Engineer: The surface in question is a patch of helices and neighbouring loops on catechol-2,3-dioxygenase from Inhella, and the design is a 71-residue minibinder.

The target sequence is: MTALPRFQAIDHLHVHVQNRAAATAWYAQALGLQIVQELAHWAEAPGGPLTLSDPAGVLHLALFERPGAGRLSTVALRVDAAGFSAWRRHLGALLGRMPKLSDHGESLSFYFNDPDGNSFEITCFEPAARAELD

The starting binder is: MSERERLIEALREEFRRARERGEIPDPAVQKEFIAKAQEIRRKLGGGNMWPAMLEDKLYLIFRNGPVYILD

What is that patch like?

Analyst: It mixes alanines, leucines, a tryptophan and a proline with polar side chains and backbone groups. Every structure and outcome here is computed by a model, and none is measured. The starting binder, our running best for now, has no reliably predicted placement on the target, so its contacts are unknown.

Engineer: The first candidate is W50L, in the binder's first strand. How does it fare?

Analyst: Predicted affinity falls, and the placement stays uncertain. Leucine offers less nonpolar surface than tryptophan, which may matter, but there are no contacts to check that against.

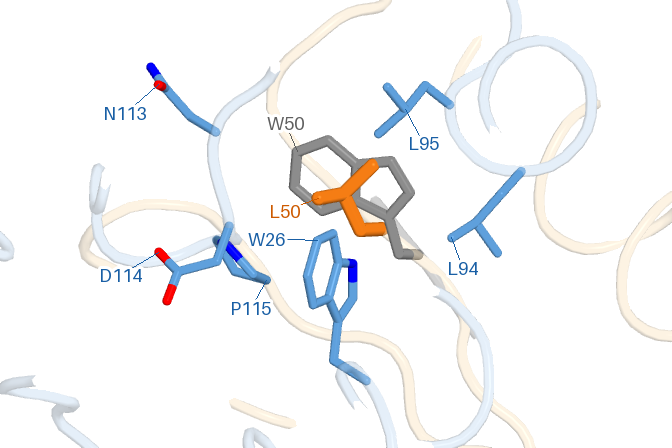
W50L near target W26, L95 and P115, with the old side chain gray, the new one orange and target residues blue. In every panel, a dashed line is a polar contact in that particular model; the text follows the consensus of the predictions, so the two can differ.

Engineer: What about R41K in the second helix, P51I in the first strand and R63K in a loop?

Analyst: This candidate comes out behind in the prediction. It has no dependable placement either, and the loss cannot be assigned to any single replacement.

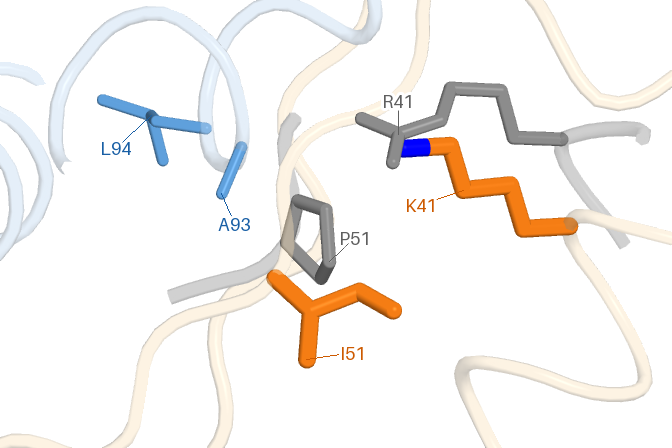
R41K and P51I, with target A93 and L94.

Engineer: And R63N alone?

Analyst: Predicted affinity is essentially unchanged. The binding mode remains unresolved, but the positive charge appears dispensable in this design.

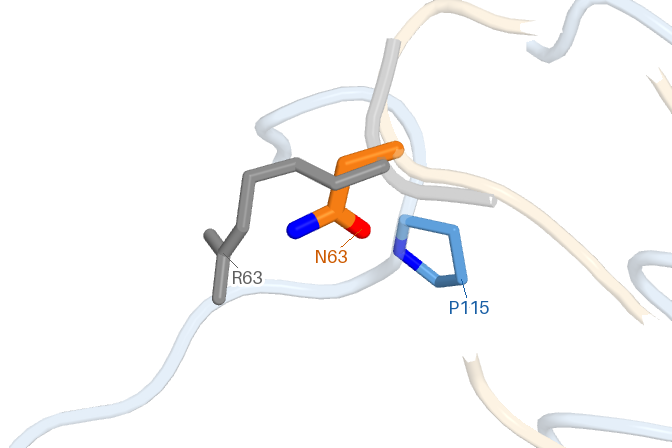
R63N, with target P115.

Engineer: What does I61V do in the second strand?

Analyst: It gives a poorer predicted binder, still without a clear placement. Valine is one carbon smaller, so it might fill space less well, though no contacts confirm that.

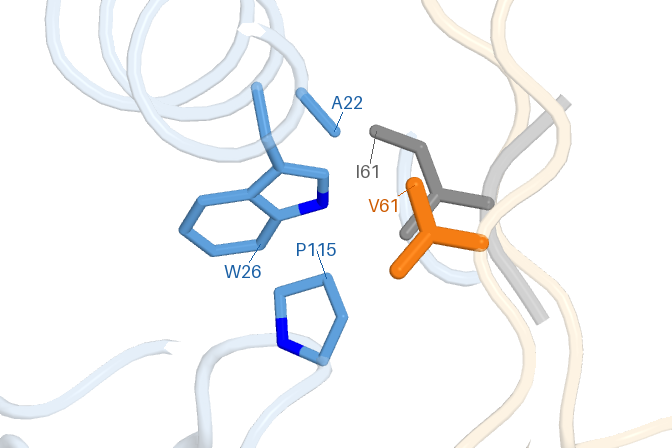
I61V, with target A22, W26 and P115.

Engineer: Suppose Q38N in the second helix comes with E55D in a loop, each shortening a side chain.

Analyst: The predicted effect is positive, and this becomes the running best. The binder now has a credible position on the target. Neither new residue touches the target consistently, however, so the contacts don't explain the gain.

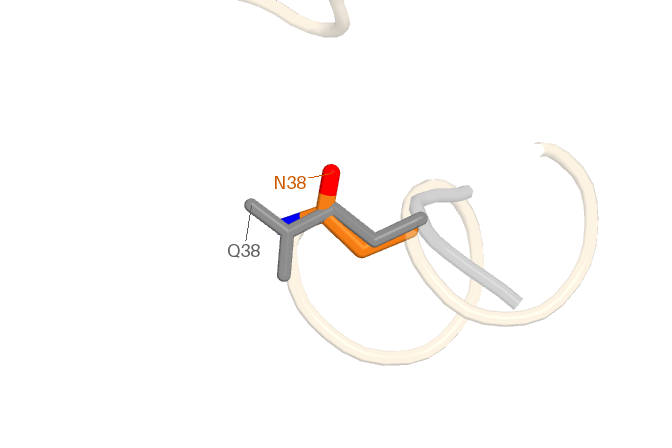
Q38N, with no target residue near enough to draw.

Engineer: With those kept, how about L54F in the first strand?

Analyst: L54 rests against target T24 and A25. The replacement is predicted to destabilize the complex, and the placement becomes uncertain again. The larger ring may be hard to accommodate in this version of the binder.

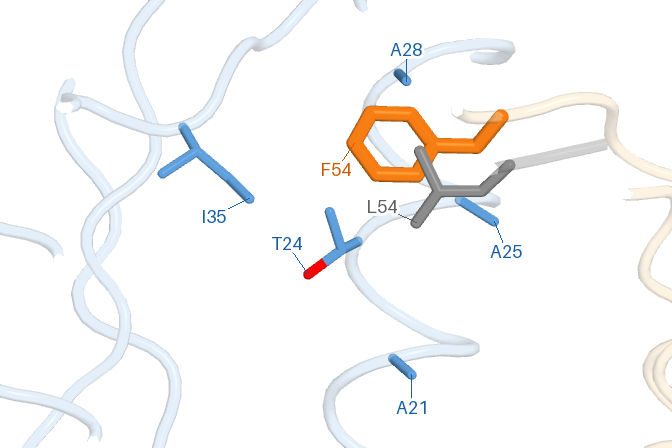
L54F, with target A21, T24, A25 and A28.

Engineer: What happens with I69V in the third strand?

Analyst: I69 only grazes target N19. Predicted affinity rises, making this the running best. V69 has no lasting contact with the target, so any benefit is probably indirect.

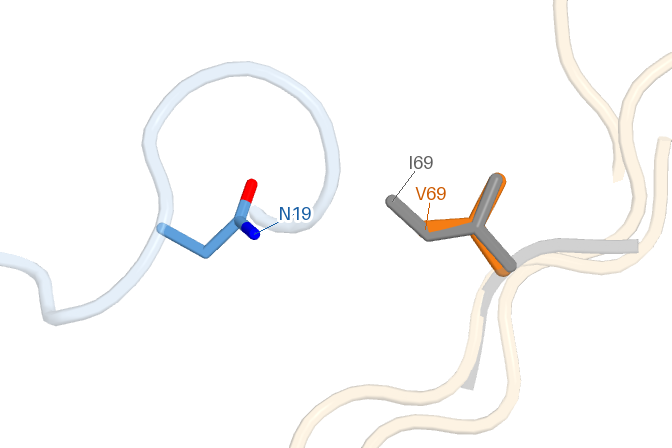
I69V, with target N19.

Engineer: The next candidate puts in lysines: W50K, I61K and R63K.

Analyst: W50 lies against target L95 and P115, I61 against target A22, W26 and P115, and R63 just brushes P115. Predicted affinity falls sharply, and no reliable placement survives. Putting charges against that nonpolar patch is a likely cause, though the replacements aren't separated.

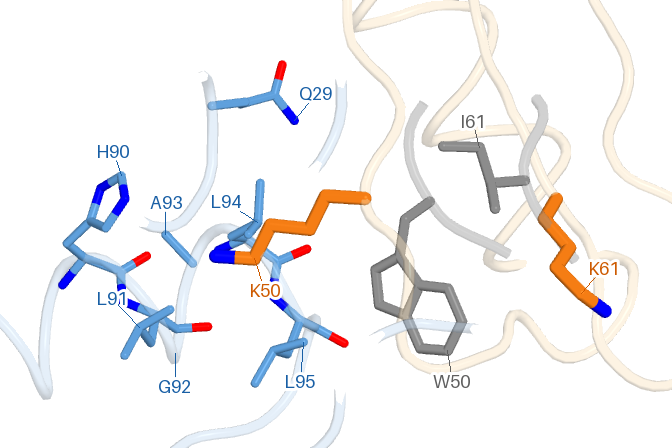
W50K and I61K laid onto the earlier design's pose, with target Q29, A93, L94 and L95.

Engineer: How do Y59I, N64L and P66M do together?

Analyst: Y59, in the second strand, covers target A21, A22 and A25. Loop residue N64 forms a hydrogen bond between its backbone and that of target P115, while P66, in the third strand, has no regular partner. The candidate comes out far behind in the prediction, with its placement in doubt. Lost aromatic coverage or an altered loop shape could be responsible.

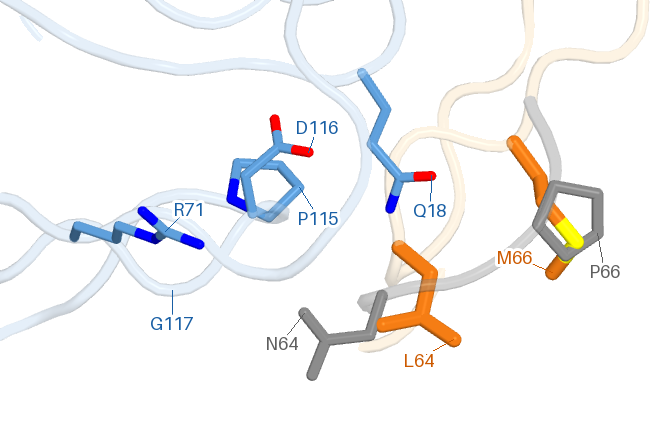
N64L and P66M, with target Q18, P115 and D116.

Engineer: And R41V, W50F and R63E?

Analyst: R41 skims target A93 through G96, W50 sits on target L95 and P115, and R63 lightly meets P115. The prediction comes out about level, so the running best stays. V41 loses touch, F50 nestles against target W26, L94, L95 and P115, and E63 forms a salt bridge with target R97. Elsewhere, binder L54 trades target T24 for A21 and binder V67 gains target Q18, while binder P51 and A52 let go of target Q29 and A25. Gains and losses seem to cancel, and another aromatic ring looks acceptable at position 50.

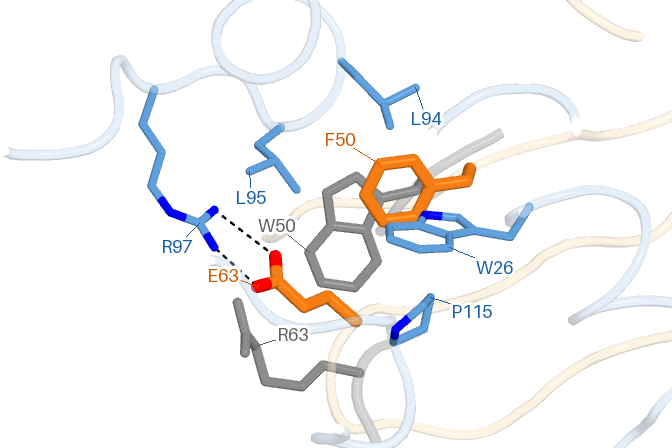
W50F and R63E, with target W26, L94, L95, R97 and P115.

Engineer: What if L54F is combined with I61L and R63M?

Analyst: L54 contacts target T24 and A25, I61 meets target A22, W26 and P115, and R63 is at the edge of P115. The predicted effect is strongly negative, and the binder has no settled position. L54F was already unfavorable alone, and leucine's different branching may add a poor fit at position 61.

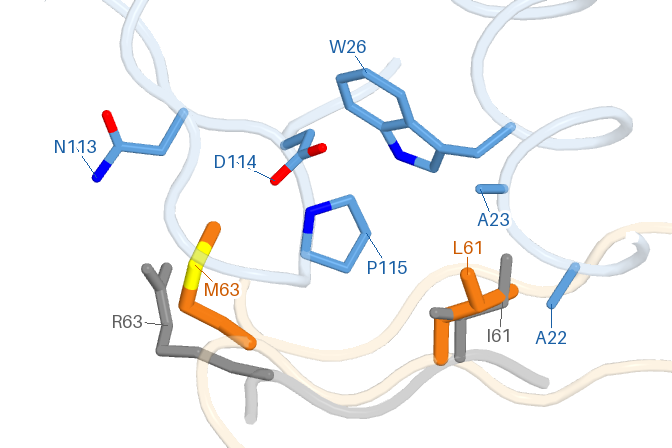
I61L and R63M, with target A22, W26 and P115.

Engineer: How about F15Y in the first helix with M49F in the first strand?

Analyst: Neither original residue keeps contact with the target. Predicted affinity falls. The new residues make no regular contact either, so the interface offers no explanation.

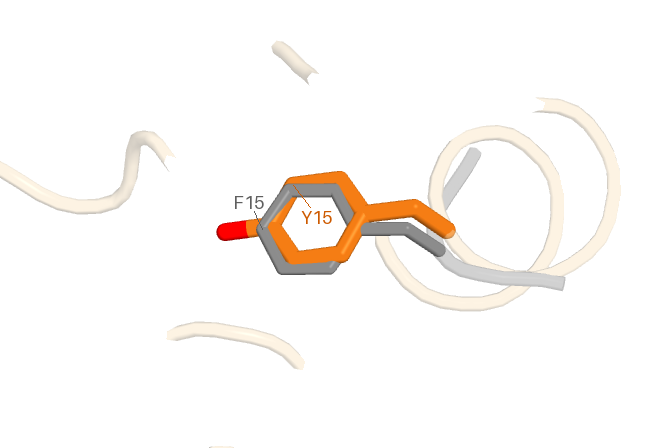
F15Y, with no target residue within drawing range.

Engineer: What does K31M do in the second helix?

Analyst: K31 has no consistent target partner. This candidate is a far better predicted binder and becomes the running best. M31 settles against target A93, and the binder shifts. Its I34 now meets target L94, its N38 hydrogen-bonds to the L94 backbone, and its A52 reaches target W26. In exchange, binder W50, P51 and Y59 lose target L95, Q29 and A21, respectively. An uncharged, nonpolar side chain probably lets this helix lie against the target where lysine would resist burial.

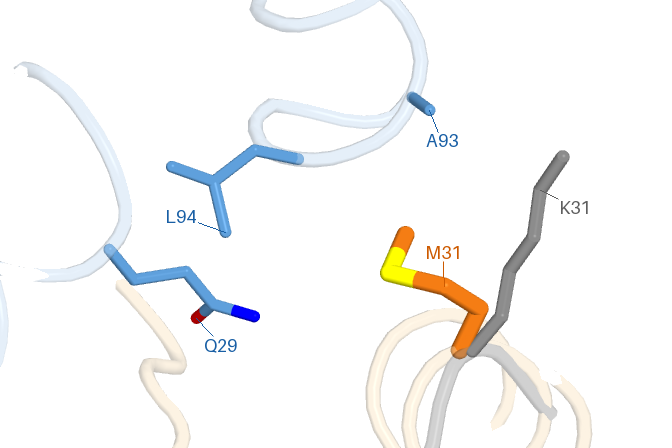
K31M, with the old binder laid onto the new pose, beside target Q29, A93 and L94.

Engineer: From there, what about M53F in the first strand?

Analyst: M53 hydrogen-bonds to target Q29 through its backbone. Predicted affinity holds roughly steady, and the replacement isn't kept. F53 retains the bond, as one might expect of a backbone interaction, although binder Y59 loses target A22.

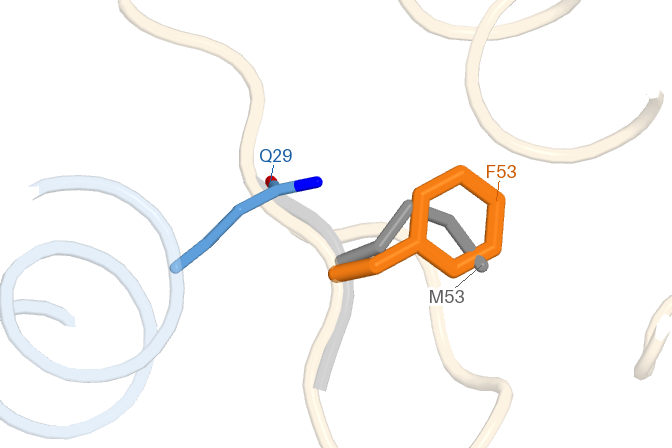
M53F, with target Q29.

Engineer: And M53F together with I40A and L54F?

Analyst: I40, in the second helix, has no regular target contact, M53 has its bond to target Q29, and L54 rests on target T24 and A25. The combination is predicted to stabilize the complex, and it becomes the running best. A40 stays clear of the target, F53 keeps the bond, and F54 covers target A25 and A28. Binder R63 also gains a hydrogen bond to the backbone of target P115. Alanines leave room for a flat ring, yet L54F was unfavorable earlier, so the shifted pose or the accompanying replacements may be what lets it fit.

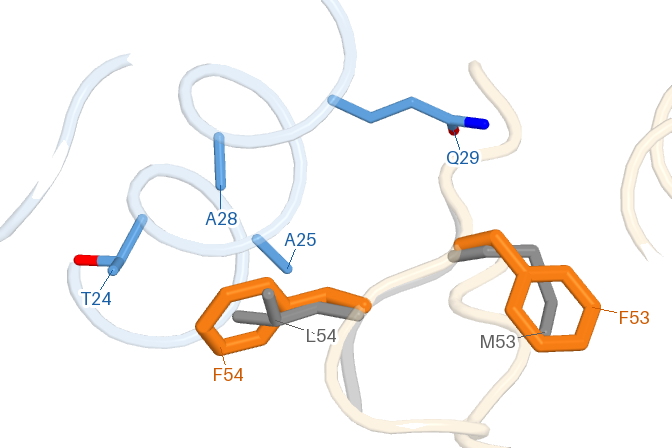
L54F and M53F, with target T24, A25, A28 and Q29.

Engineer: How does N38P with F53W compare?

Analyst: N38 hydrogen-bonds to the backbone of target L94 and lies against G96, while F53 bonds to target Q29. Predicted affinity falls steeply, and the placement is no longer trustworthy. Proline cannot donate that hydrogen bond and tends to disrupt helices, so it is the likelier culprit, though tryptophan's bulk may contribute.

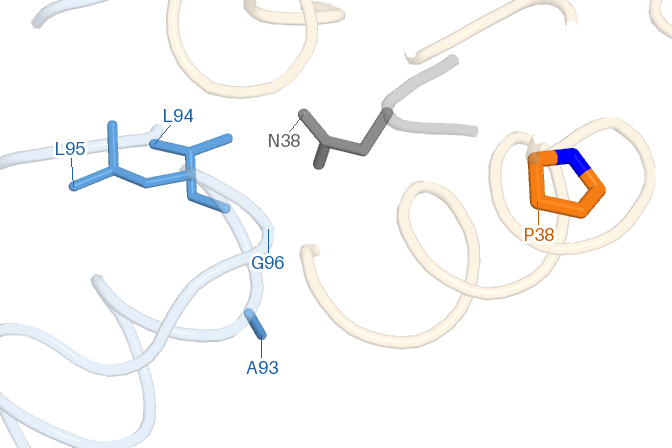
N38P laid onto the earlier design's pose, with target A93, L94, L95 and G96.

Engineer: What about M31S?

Analyst: M31 presses against target A93. Serine makes a much poorer predicted binder, with no dependable placement. Since methionine outperforms both lysine and serine, the position seems to need nonpolar reach as well as an absence of charge.

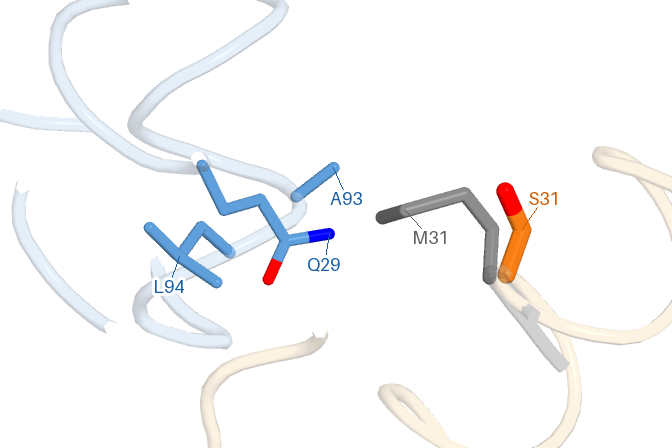
M31S laid onto the earlier design's pose, with target Q29, A93 and L94.

Engineer: And G65S, at the start of the third strand?

Analyst: G65 makes no sustained target contact. The predicted effect is heavily negative. S65 makes none either, so contacts don't account for it. Glycine may permit a backbone bend after the loop that serine adopts less easily.

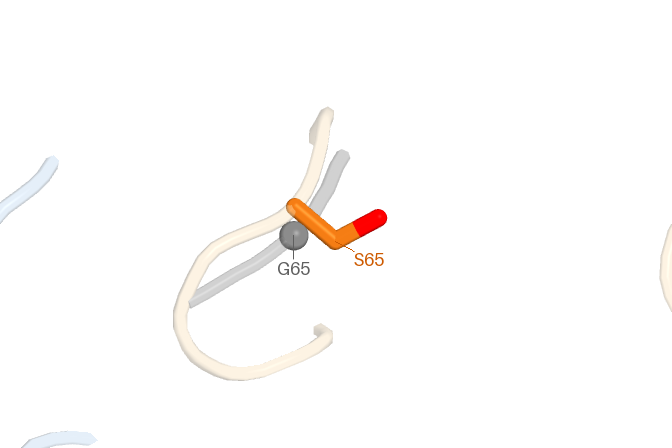
G65S, with no target residue close enough to show.

Engineer: Which design is best overall?

Analyst: The one carrying K31M, Q38N, I40A, M53F, L54F, E55D and I69V. It comes out far ahead of the start in the prediction, and its interface is modelled with confidence.

Its sequence is: MSERERLIEALREEFRRARERGEIPDPAVQMEFIAKANEARRKLGGGNMWPAFFDDKLYLIFRNGPVYVLD

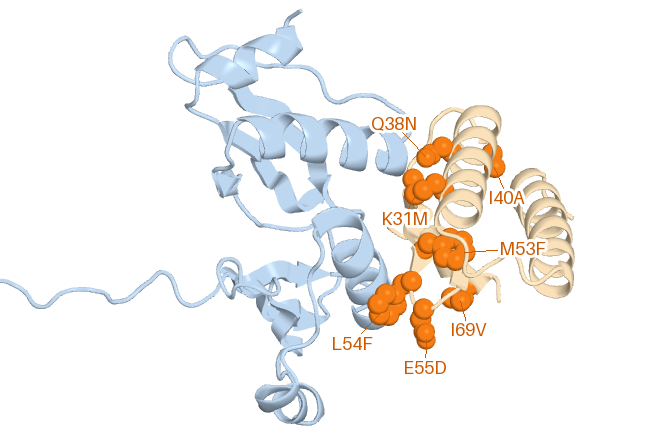
The whole final complex, with the target pale blue, the binder pale orange and side chains that differ from the start as orange spheres.

Engineer: So what does this target want from a binder?

Analyst: The predictions favor nonpolar packing bordered by hydrogen bonds. On the binder's second helix, M31 and I34 cover target A93 and L94, with methionine's long, uncharged side chain the best-supported choice. N38, R41 and R42 supply hydrogen bonds to the target backbone at L94, L95 and G96.

On the strands, the predictions favor an aromatic residue at 50 and isoleucine at 61 against target W26 and P115, with binder A52 also meeting W26. Binder Y59 and F54 spread their rings over target A22, A25 and A28, though phenylalanine's value at 54 depends on its context. Around the rim, the backbones of binder F53 and N64 bond to target Q29 and Q18, and binder V67 lies on target N19 and A22. Binder R63 bonds to the backbone of target D114 and P115, although earlier designs tolerated other residues there.

The predictions argue against lysine or serine at 31, smaller aliphatic residues at 50 or 61, and serine in place of G65. Less certainly, because these came with other replacements, they also disfavor charges facing the nonpolar patch and proline at 38.